Student: The target is the acid stress protein IbaG from Enterobacterales.

Target sequence: MENHEIQTVLMNALSLQEAHVSGDGSHFQVIAVGEVFDGMSRVKKQQAVYGPLAEYIADNRIHALSIKAYTPQEWARDRKLNGF

Starting minibinder: SLTPEEKEKFEEAQKPLEKLLEPIYIKTFRLKSERKKRRMVRLIRRLIRLVSNPKSTKRQKRRVLDKMLFTVRKNPKNFRAVMRLKRFVMANS

Modelled complex:
Amino acid sequence: MENHEIQTVLMNALSLQEAHVSGDGSHFQVIAVGEVFDGMSRVKKQQAVYGPLAEYIADNRIHALSIKAYTPQEWARDRKLNGF
Amino acid sequence: SLTPEEKEKFEEAQKPLEKLLEPIYIKTFRLKSERKKRRMVRLIRRLIRLVSNPKSTKRQKRRVLDKMLFTVRKNPKNFRAVMRLKRFVMANS
């Protein structure tokens, strides 16, 4: 699965402000930035990102997935720590 | 009712949970039994509600974790991933 395909799925499913996807076609890292995450705990945000990707995990298009999820406010604080 | 400082400390303590949940999501979505998959998804959601609430009890979390273990008792890799999660949650409850 291509990085931009994951980005598009997440941007559309969660109405994200930003999504940054890196990976080797098997193992992916996702940074998701969205107002949808406001009021969610860390583990709830993780759950919200896994939902749209479940079928790709089930059919082995995604083998491993590491998620960082932020509200836009949290991202404004942390973006430099992530190299942005 | 938590202060902003207590809330932030509680949220920071959830970072290890994210890593322990990652393999459980992967293994759950790959379960061949749709019934087991649906049950595991419900149990994961219930556990997340409990661990996101600072006032939940150790017993409430243990009961959900034990139901998860029973559900995947014949799936050794999934069972081991849930056992690691249980050890962490029980030690930190």
């Amino acid at each position: 699965m291509e990085n931009h395909e994951i980005q598009t799925v997440l941007m559309n499913a969660l109405s994200l402000q930003e999504a940054h996807v890196s990976g080797d076609g098997s193992h992916f890292q996702v940074i998701a930035v969205g107002e949808v995450f406001d009021g969610m705990s860390r583990v709830k945000k993780q759950q919200a990102v896994y939902g749209p990707l479940a079928e790709y995990i089930a059919d082995n298009r995604i083998h491993a997935l590491s998620i960082k999820a932020y509200t836009p406010q949290e991202w404004a604080r942390d973006r430099k720590l992530n190299g942005f | 009712s938590l202060t902003p400082e207590e809330k932030e400390k509680f949220e920071e303590a959830q970072k290890p949970l994210e890593k322990l949940l990652e393999p459980i999501y992967i293994k759950t979505f790959r379960l061949k039994s749709e019934r087991k998959k649906r049950r595991m998804v419900r149990l994961i959601r219930r556990l997340i509600r409990l661990v996101s609430n600072p006032k939940s009890t150790k017993r409430q979390k243990r009961r959900v974790l034990d139901k998860m273990l029973f559900t995947v008792r014949k799936n050794p890799k999934n069972f081991r991933a849930v056992m690691r999660l249980k050890r962490f949650v029980m030690a930190n409850s």

Tutor: All structures and binding changes here are computed predictions, not measurements.

Student: Give me a call on the binder edits p.Leu17Phe, p.Arg30Trp and p.Ile48Val together: keep, cut, or indifferent?

Tutor: Cut; predicted binding worsens sharply. Originally, Leu17 and Ile48 rest against target Val43, while Arg30 hydrogen-bonds to target Asn60 and the backbone of Ile57 and Ile62. Tryptophan probably cannot reproduce those bonds, but the mutant has no reliable pose, and no single edit can be blamed.

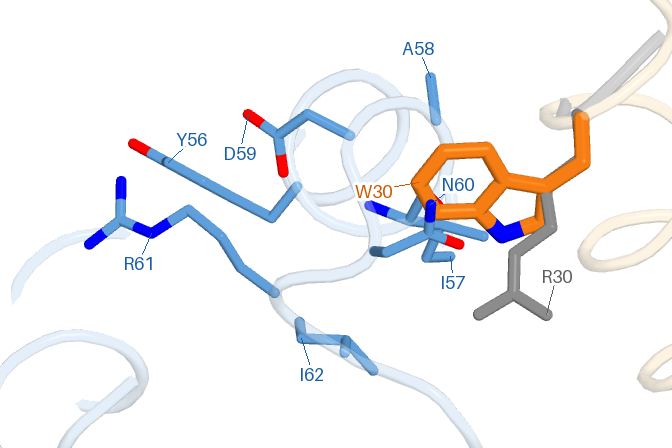
Binder p.Arg30Trp overlaid on the earlier pose near target Ile57, Asn60 and Ile62, with the old side chain gray, the new orange and target residues blue. Only one of the repeated predictions is pictured each time, with dashes for its possible hydrogen bonds; the description keeps to bonds found in a majority of the models.

Student: Classify the effect of p.Tyr25Leu on binding: increased, decreased, or unchanged?

Tutor: Greatly decreased, in the prediction. Tyr25, on the binder's first helix, lies against target Gln46, Gln47 and Tyr50. With leucine, no dependable complex emerges, suggesting that this surface needs tyrosine's broad ring or its hydroxyl.

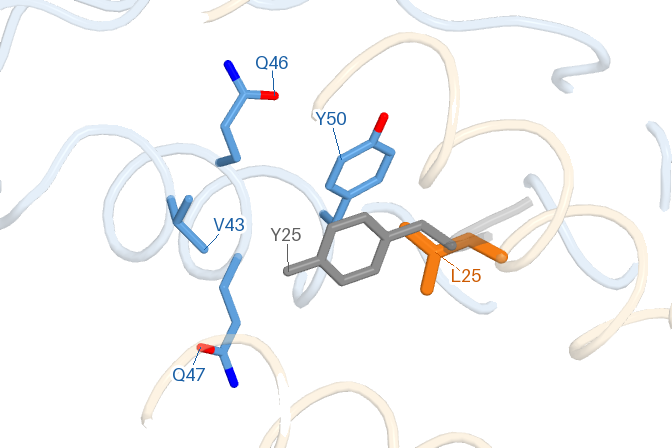
Binder p.Tyr25Leu beside target Gln46, Gln47 and Tyr50.

Student: Assume p.Glu11Lys, p.Glu18Asp and p.Tyr25Phe are introduced. Is binding predicted to drop?

Tutor: Yes, it's predicted to drop steeply. Binder Glu18 forms a salt bridge with target Arg42, which binder Glu11 grazes. A shorter acid, a nearby positive charge or the loss of binder Tyr25's hydroxyl could each hurt, but the mutant's placement is too uncertain to tell.

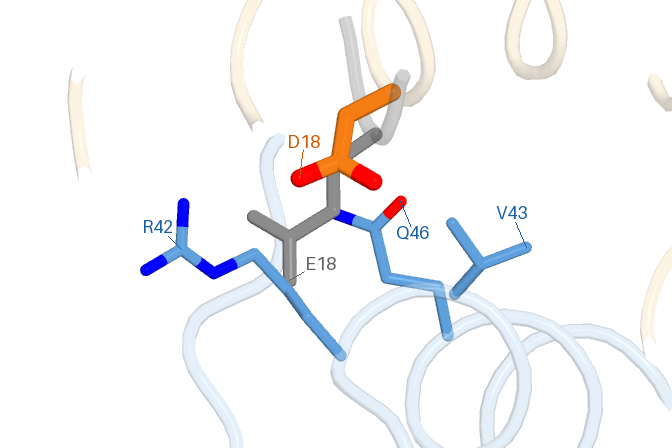
Binder p.Glu18Asp beside target Arg42, Val43 and Gln46.

Student: Is p.Leu21Phe something I'd regret ordering, binding-wise?

Tutor: No, predicted binding improves, so it carries forward. Both side chains sit against target Val43, and the larger ring may cover that hydrophobic residue better. The gain comes despite binder Gln14 losing a hydrogen bond to that valine's backbone.

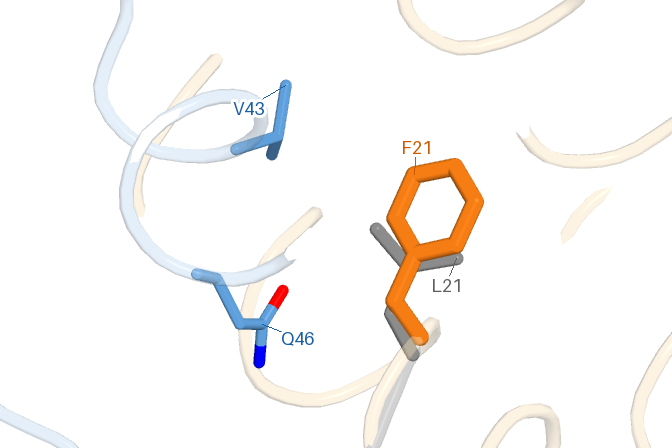
Binder p.Leu21Phe beside target Val43 and Gln46.

Student: Does p.Gln14Leu push affinity up or down?

Tutor: Far down, by the prediction. In the best design so far, Gln14 leans on target Arg42, whereas the mutant cannot be placed reliably. A polar amide probably suits this spot beside the target's backbone better than a hydrocarbon does.

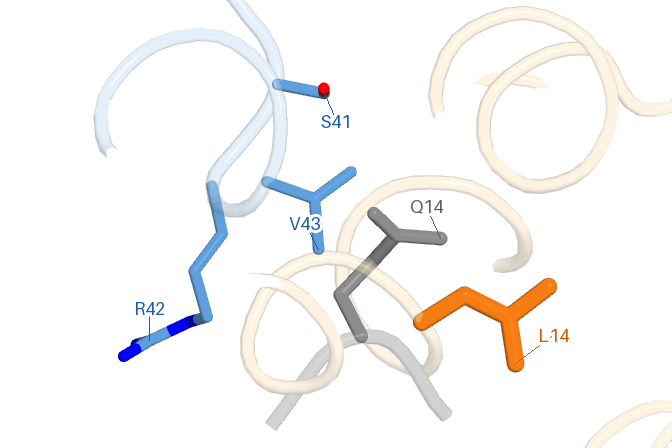
Binder p.Gln14Leu overlaid on the earlier pose near target Ser41, Arg42 and Val43.

Student: How does the mutant with p.Glu18Arg, p.Ile26Met and p.Phe29Tyr stack up against the best design so far?

Tutor: Far behind on predicted binding, with no trustworthy pose. Reversing binder Glu18's charge plausibly repels target Arg42. However, binder Ile26 and Phe29 both touch target Ile57, so disturbing that hydrophobic patch could also contribute.

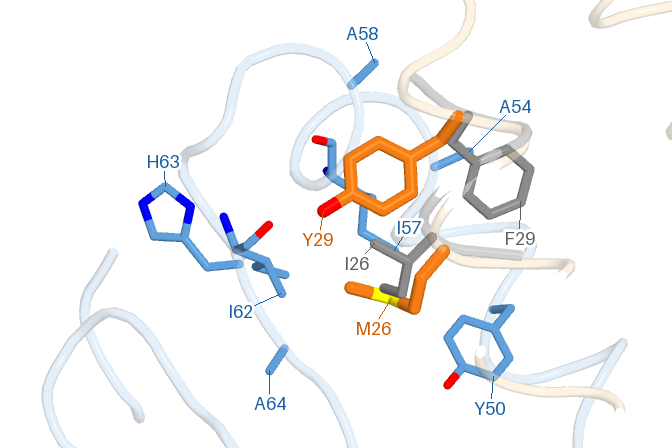
Binder p.Phe29Tyr and p.Ile26Met overlaid on the earlier pose near target Tyr50, Ala54 and Ile57.

Student: Your call on p.Glu22Leu: keep, cut, or indifferent?

Tutor: Cut; modelled binding is much worse. Glu22 only brushes target Gln46, Tyr50, Leu65 and Ser66. Leucine settles against that tyrosine, but binder Leu17 loses its packing against target Val43. Gaining a local contact may compromise the fit farther along the helix.

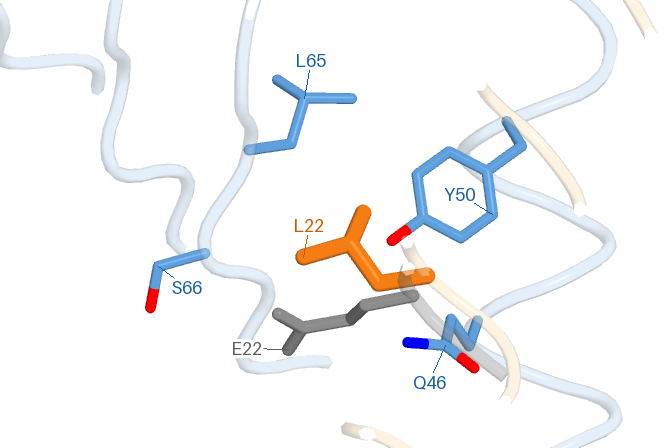
Binder p.Glu22Leu beside target Gln46, Tyr50, Leu65 and Ser66.

Student: With p.Phe21Asn, is binding increased, decreased, or unchanged?

Tutor: Predicted binding is greatly decreased. The ring covering target Val43 gives way to a small polar group, and no convincing pose remains. Phenylalanine ahead of leucine, with asparagine far behind phenylalanine, suggests that this position rewards hydrophobic bulk.

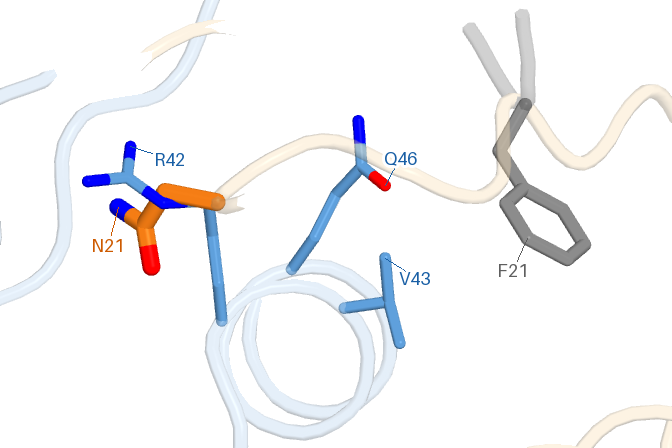
Binder p.Phe21Asn overlaid on the earlier pose near target Arg42, Val43 and Gln46.

Student: Suppose p.Arg45Lys goes in. Is binding predicted to drop?

Tutor: No, it's predicted to rise, and the edit joins Phe21 in the best design so far. From the binder's second helix, either side chain merely skims target Gln47, so the contacts don't explain the gain.

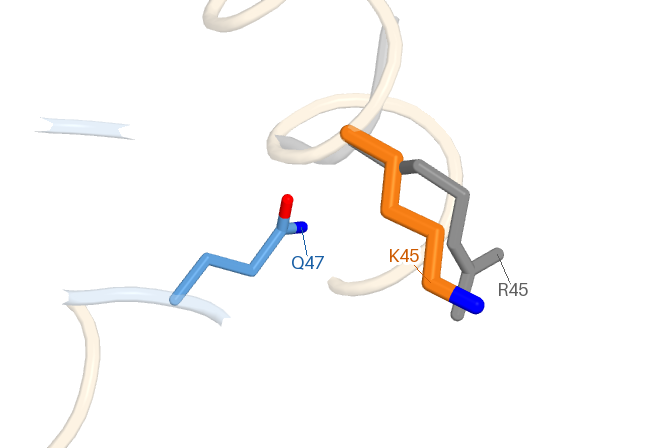
Binder p.Arg45Lys beside target Gln47.

Student: Would I regret ordering p.Glu18Gln?

Tutor: Probably; computed binding gets much worse. Glu18 nestles against target Arg42 and Gln46, and the mutant has no credible docking arrangement. Glutamine keeps roughly the same size but lacks the charge, which points to the salt bridge with that arginine as important.

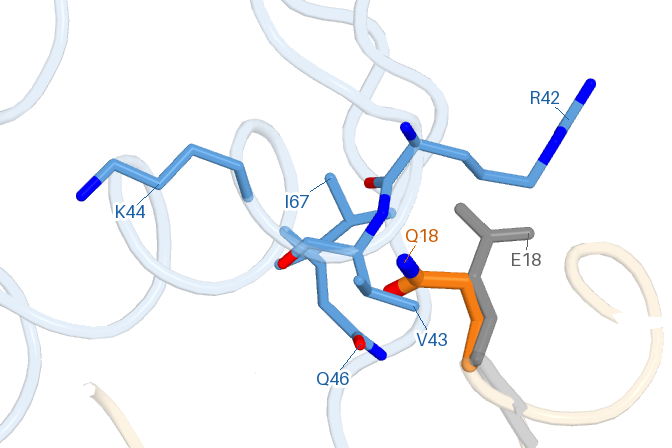
Binder p.Glu18Gln overlaid on the earlier pose near target Arg42 and Gln46.

Student: In your opinion, do p.Leu17Phe, p.Glu22Met and p.Tyr25Thr together push affinity up or down?

Tutor: Down a long way, as modelled, leaving the pose unresolved. Binder Leu17 and Glu22 have only glancing contacts by now, so losing Tyr25's ring against the target helix is a natural suspect, though this mutant doesn't isolate it.

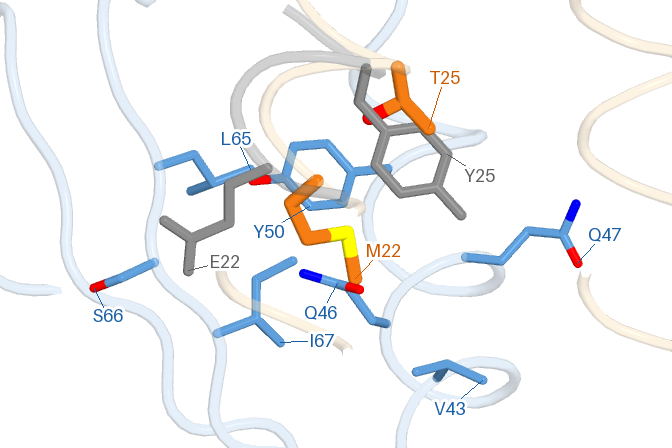
Binder p.Glu22Met and p.Tyr25Thr overlaid on the earlier pose near target Gln46, Gln47 and Tyr50.

Student: How does the mutant with p.Ala13Lys, p.Ser52Asp and p.Phe88Tyr compare with the best design so far?

Tutor: Ahead on predicted binding, and all three edits carry forward. Asp52 keeps serine's hydrogen bond to target Ser41, while binder positions 13 and 88 make no consistent target contact before or after. Elsewhere, binder Phe10 now meets target Ser41, and binder Gln14 gains contact with target Val43 and a hydrogen bond to the backbone of target Arg42. The first helix may sit better, but no one edit can take the credit.

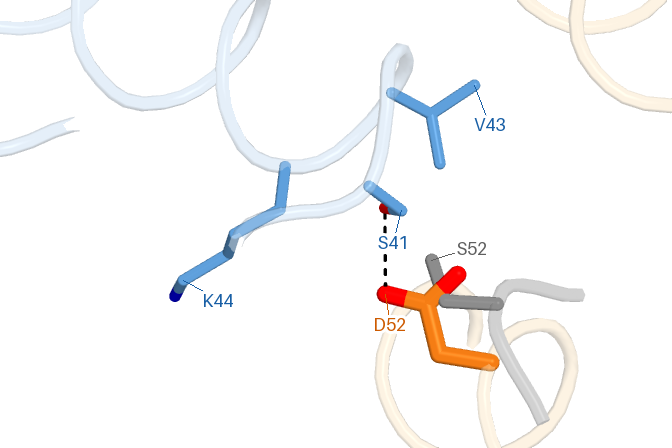
Binder p.Ser52Asp beside target Ser41, Val43 and Lys44.

Student: Keep, cut, or indifferent on p.Arg30Lys?

Tutor: Indifferent; predicted binding is about flat, so Arg30 stays. Lysine still touches target Ile57 but loses arginine's hydrogen bonds to target Asn60 and the backbone of Ile57, Ile62 and His63. Binder Glu11 gains packing against target Arg42, while binder Glu18 loses its packing there and at target Gln46. Those hydrogen bonds may matter less than their appearance suggests.

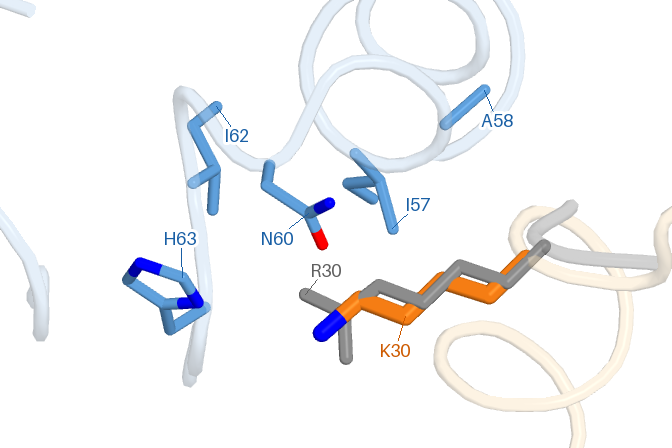
Binder p.Arg30Lys beside target Ile57, Asn60, Ile62 and His63.

Student: Classify binding with p.Ile26Leu: increased, decreased, or unchanged?

Tutor: Essentially unchanged in the prediction, so Ile26 remains. Both isomers lie against target Ile57, which seems to accept either hydrophobic shape.

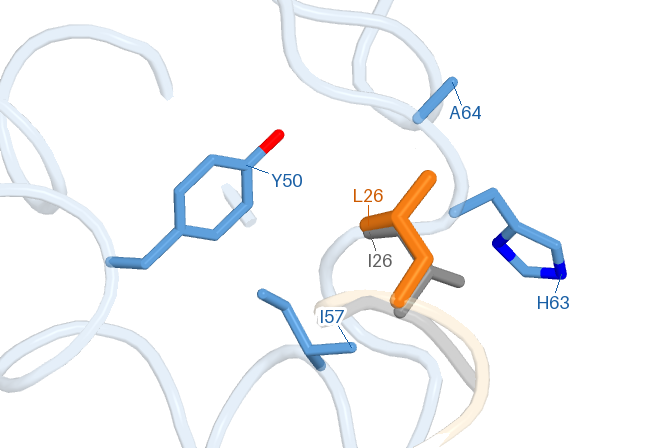
Binder p.Ile26Leu beside target Tyr50 and Ile57.

Student: Assume p.Leu17Phe is introduced alone. Is binding predicted to drop?

Tutor: Yes, it's predicted to drop. The ring turns leucine's faint touch on target Val43 into closer packing, but binder Gln14 loses its packing on that valine, as does binder Phe10 on target Ser41. Extra bulk here may displace its neighbours.

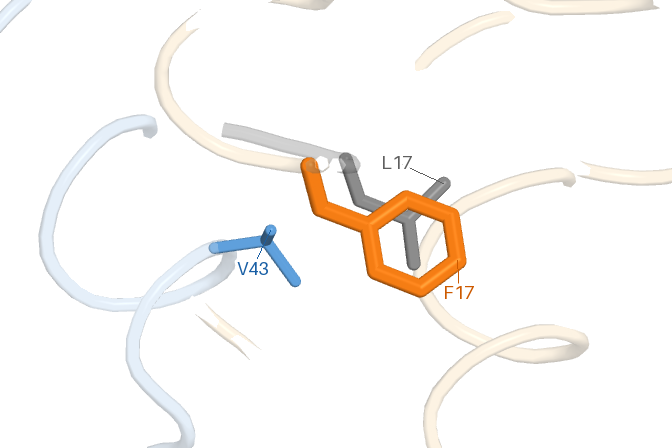
Binder p.Leu17Phe beside target Val43.

Student: Would I regret ordering p.Tyr25Thr, p.Ile26Ser and p.Lys45Gln together?

Tutor: Probably; expected binding gets far worse. Thr25 hydrogen-bonds to target Gln47 and still meets Tyr50, but no longer Gln46. Binder Ser26 hardly reaches target Ile57, and binder Gln45 has no lasting contact. Binder Phe10 and Gln14 also lose their hold on target Ser41 and Arg42, respectively. The new bond apparently cannot offset the lost packing, though each edit's share is unknown.

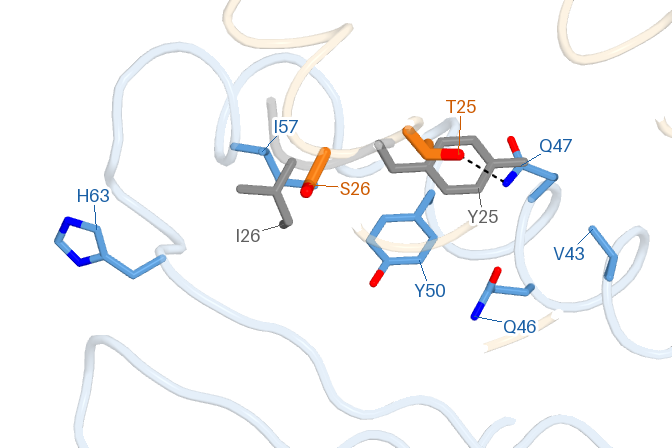
Binder p.Tyr25Thr and p.Ile26Ser beside target Gln47, Tyr50 and Ile57.

Student: Which design comes out best overall?

Tutor: The one carrying p.Ala13Lys, p.Leu21Phe, p.Arg45Lys, p.Ser52Asp and p.Phe88Tyr. Its predicted binding is far better than the starting design's, and its interface is modelled with confidence.

Final sequence: SLTPEEKEKFEEKQKPLEKLFEPIYIKTFRLKSERKKRRMVRLIKRLIRLVDNPKSTKRQKRRVLDKMLFTVRKNPKNFRAVMRLKRYVMANS

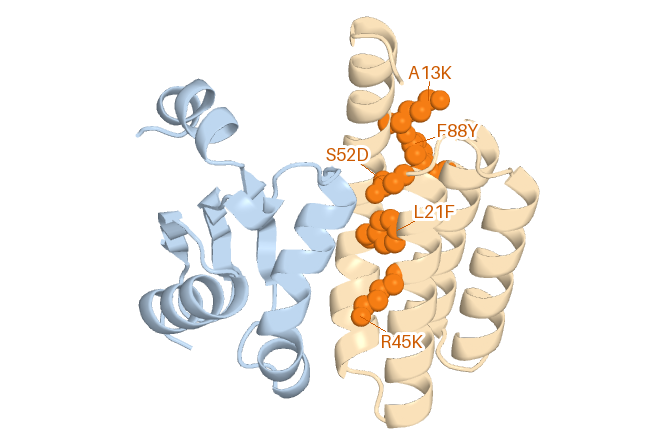
The final complex, with the target pale blue, the binder pale orange and side chains that differ from the start as orange spheres.

Student: So what does this target want from a binder?

Tutor: The predictions favor a helix that pairs charge with hydrophobic coverage. Single edits make the clearest case for four binder residues: polar Gln14 beside the backbone of target Arg42 and Val43, acidic Glu18 facing that arginine, bulky Phe21 over that valine, and aromatic Tyr25 across target Gln46, Gln47 and Tyr50.

Around target Ile57, the favored binder has isoleucine or leucine at 26 and arginine or lysine at 30. It also retains hydrophobic Phe29 and Ile48, and uses Asp52 to bond with target Ser41, though none of these three is examined alone. Lysine is favored over arginine at binder position 45, for unclear reasons.

In the binder, the predictions argue against neutralizing Glu18, making position 21 small and polar, putting leucine at 14, 22 or 25, or enlarging Leu17 to phenylalanine. They favor judging each new contact by what happens to the rest of the interface.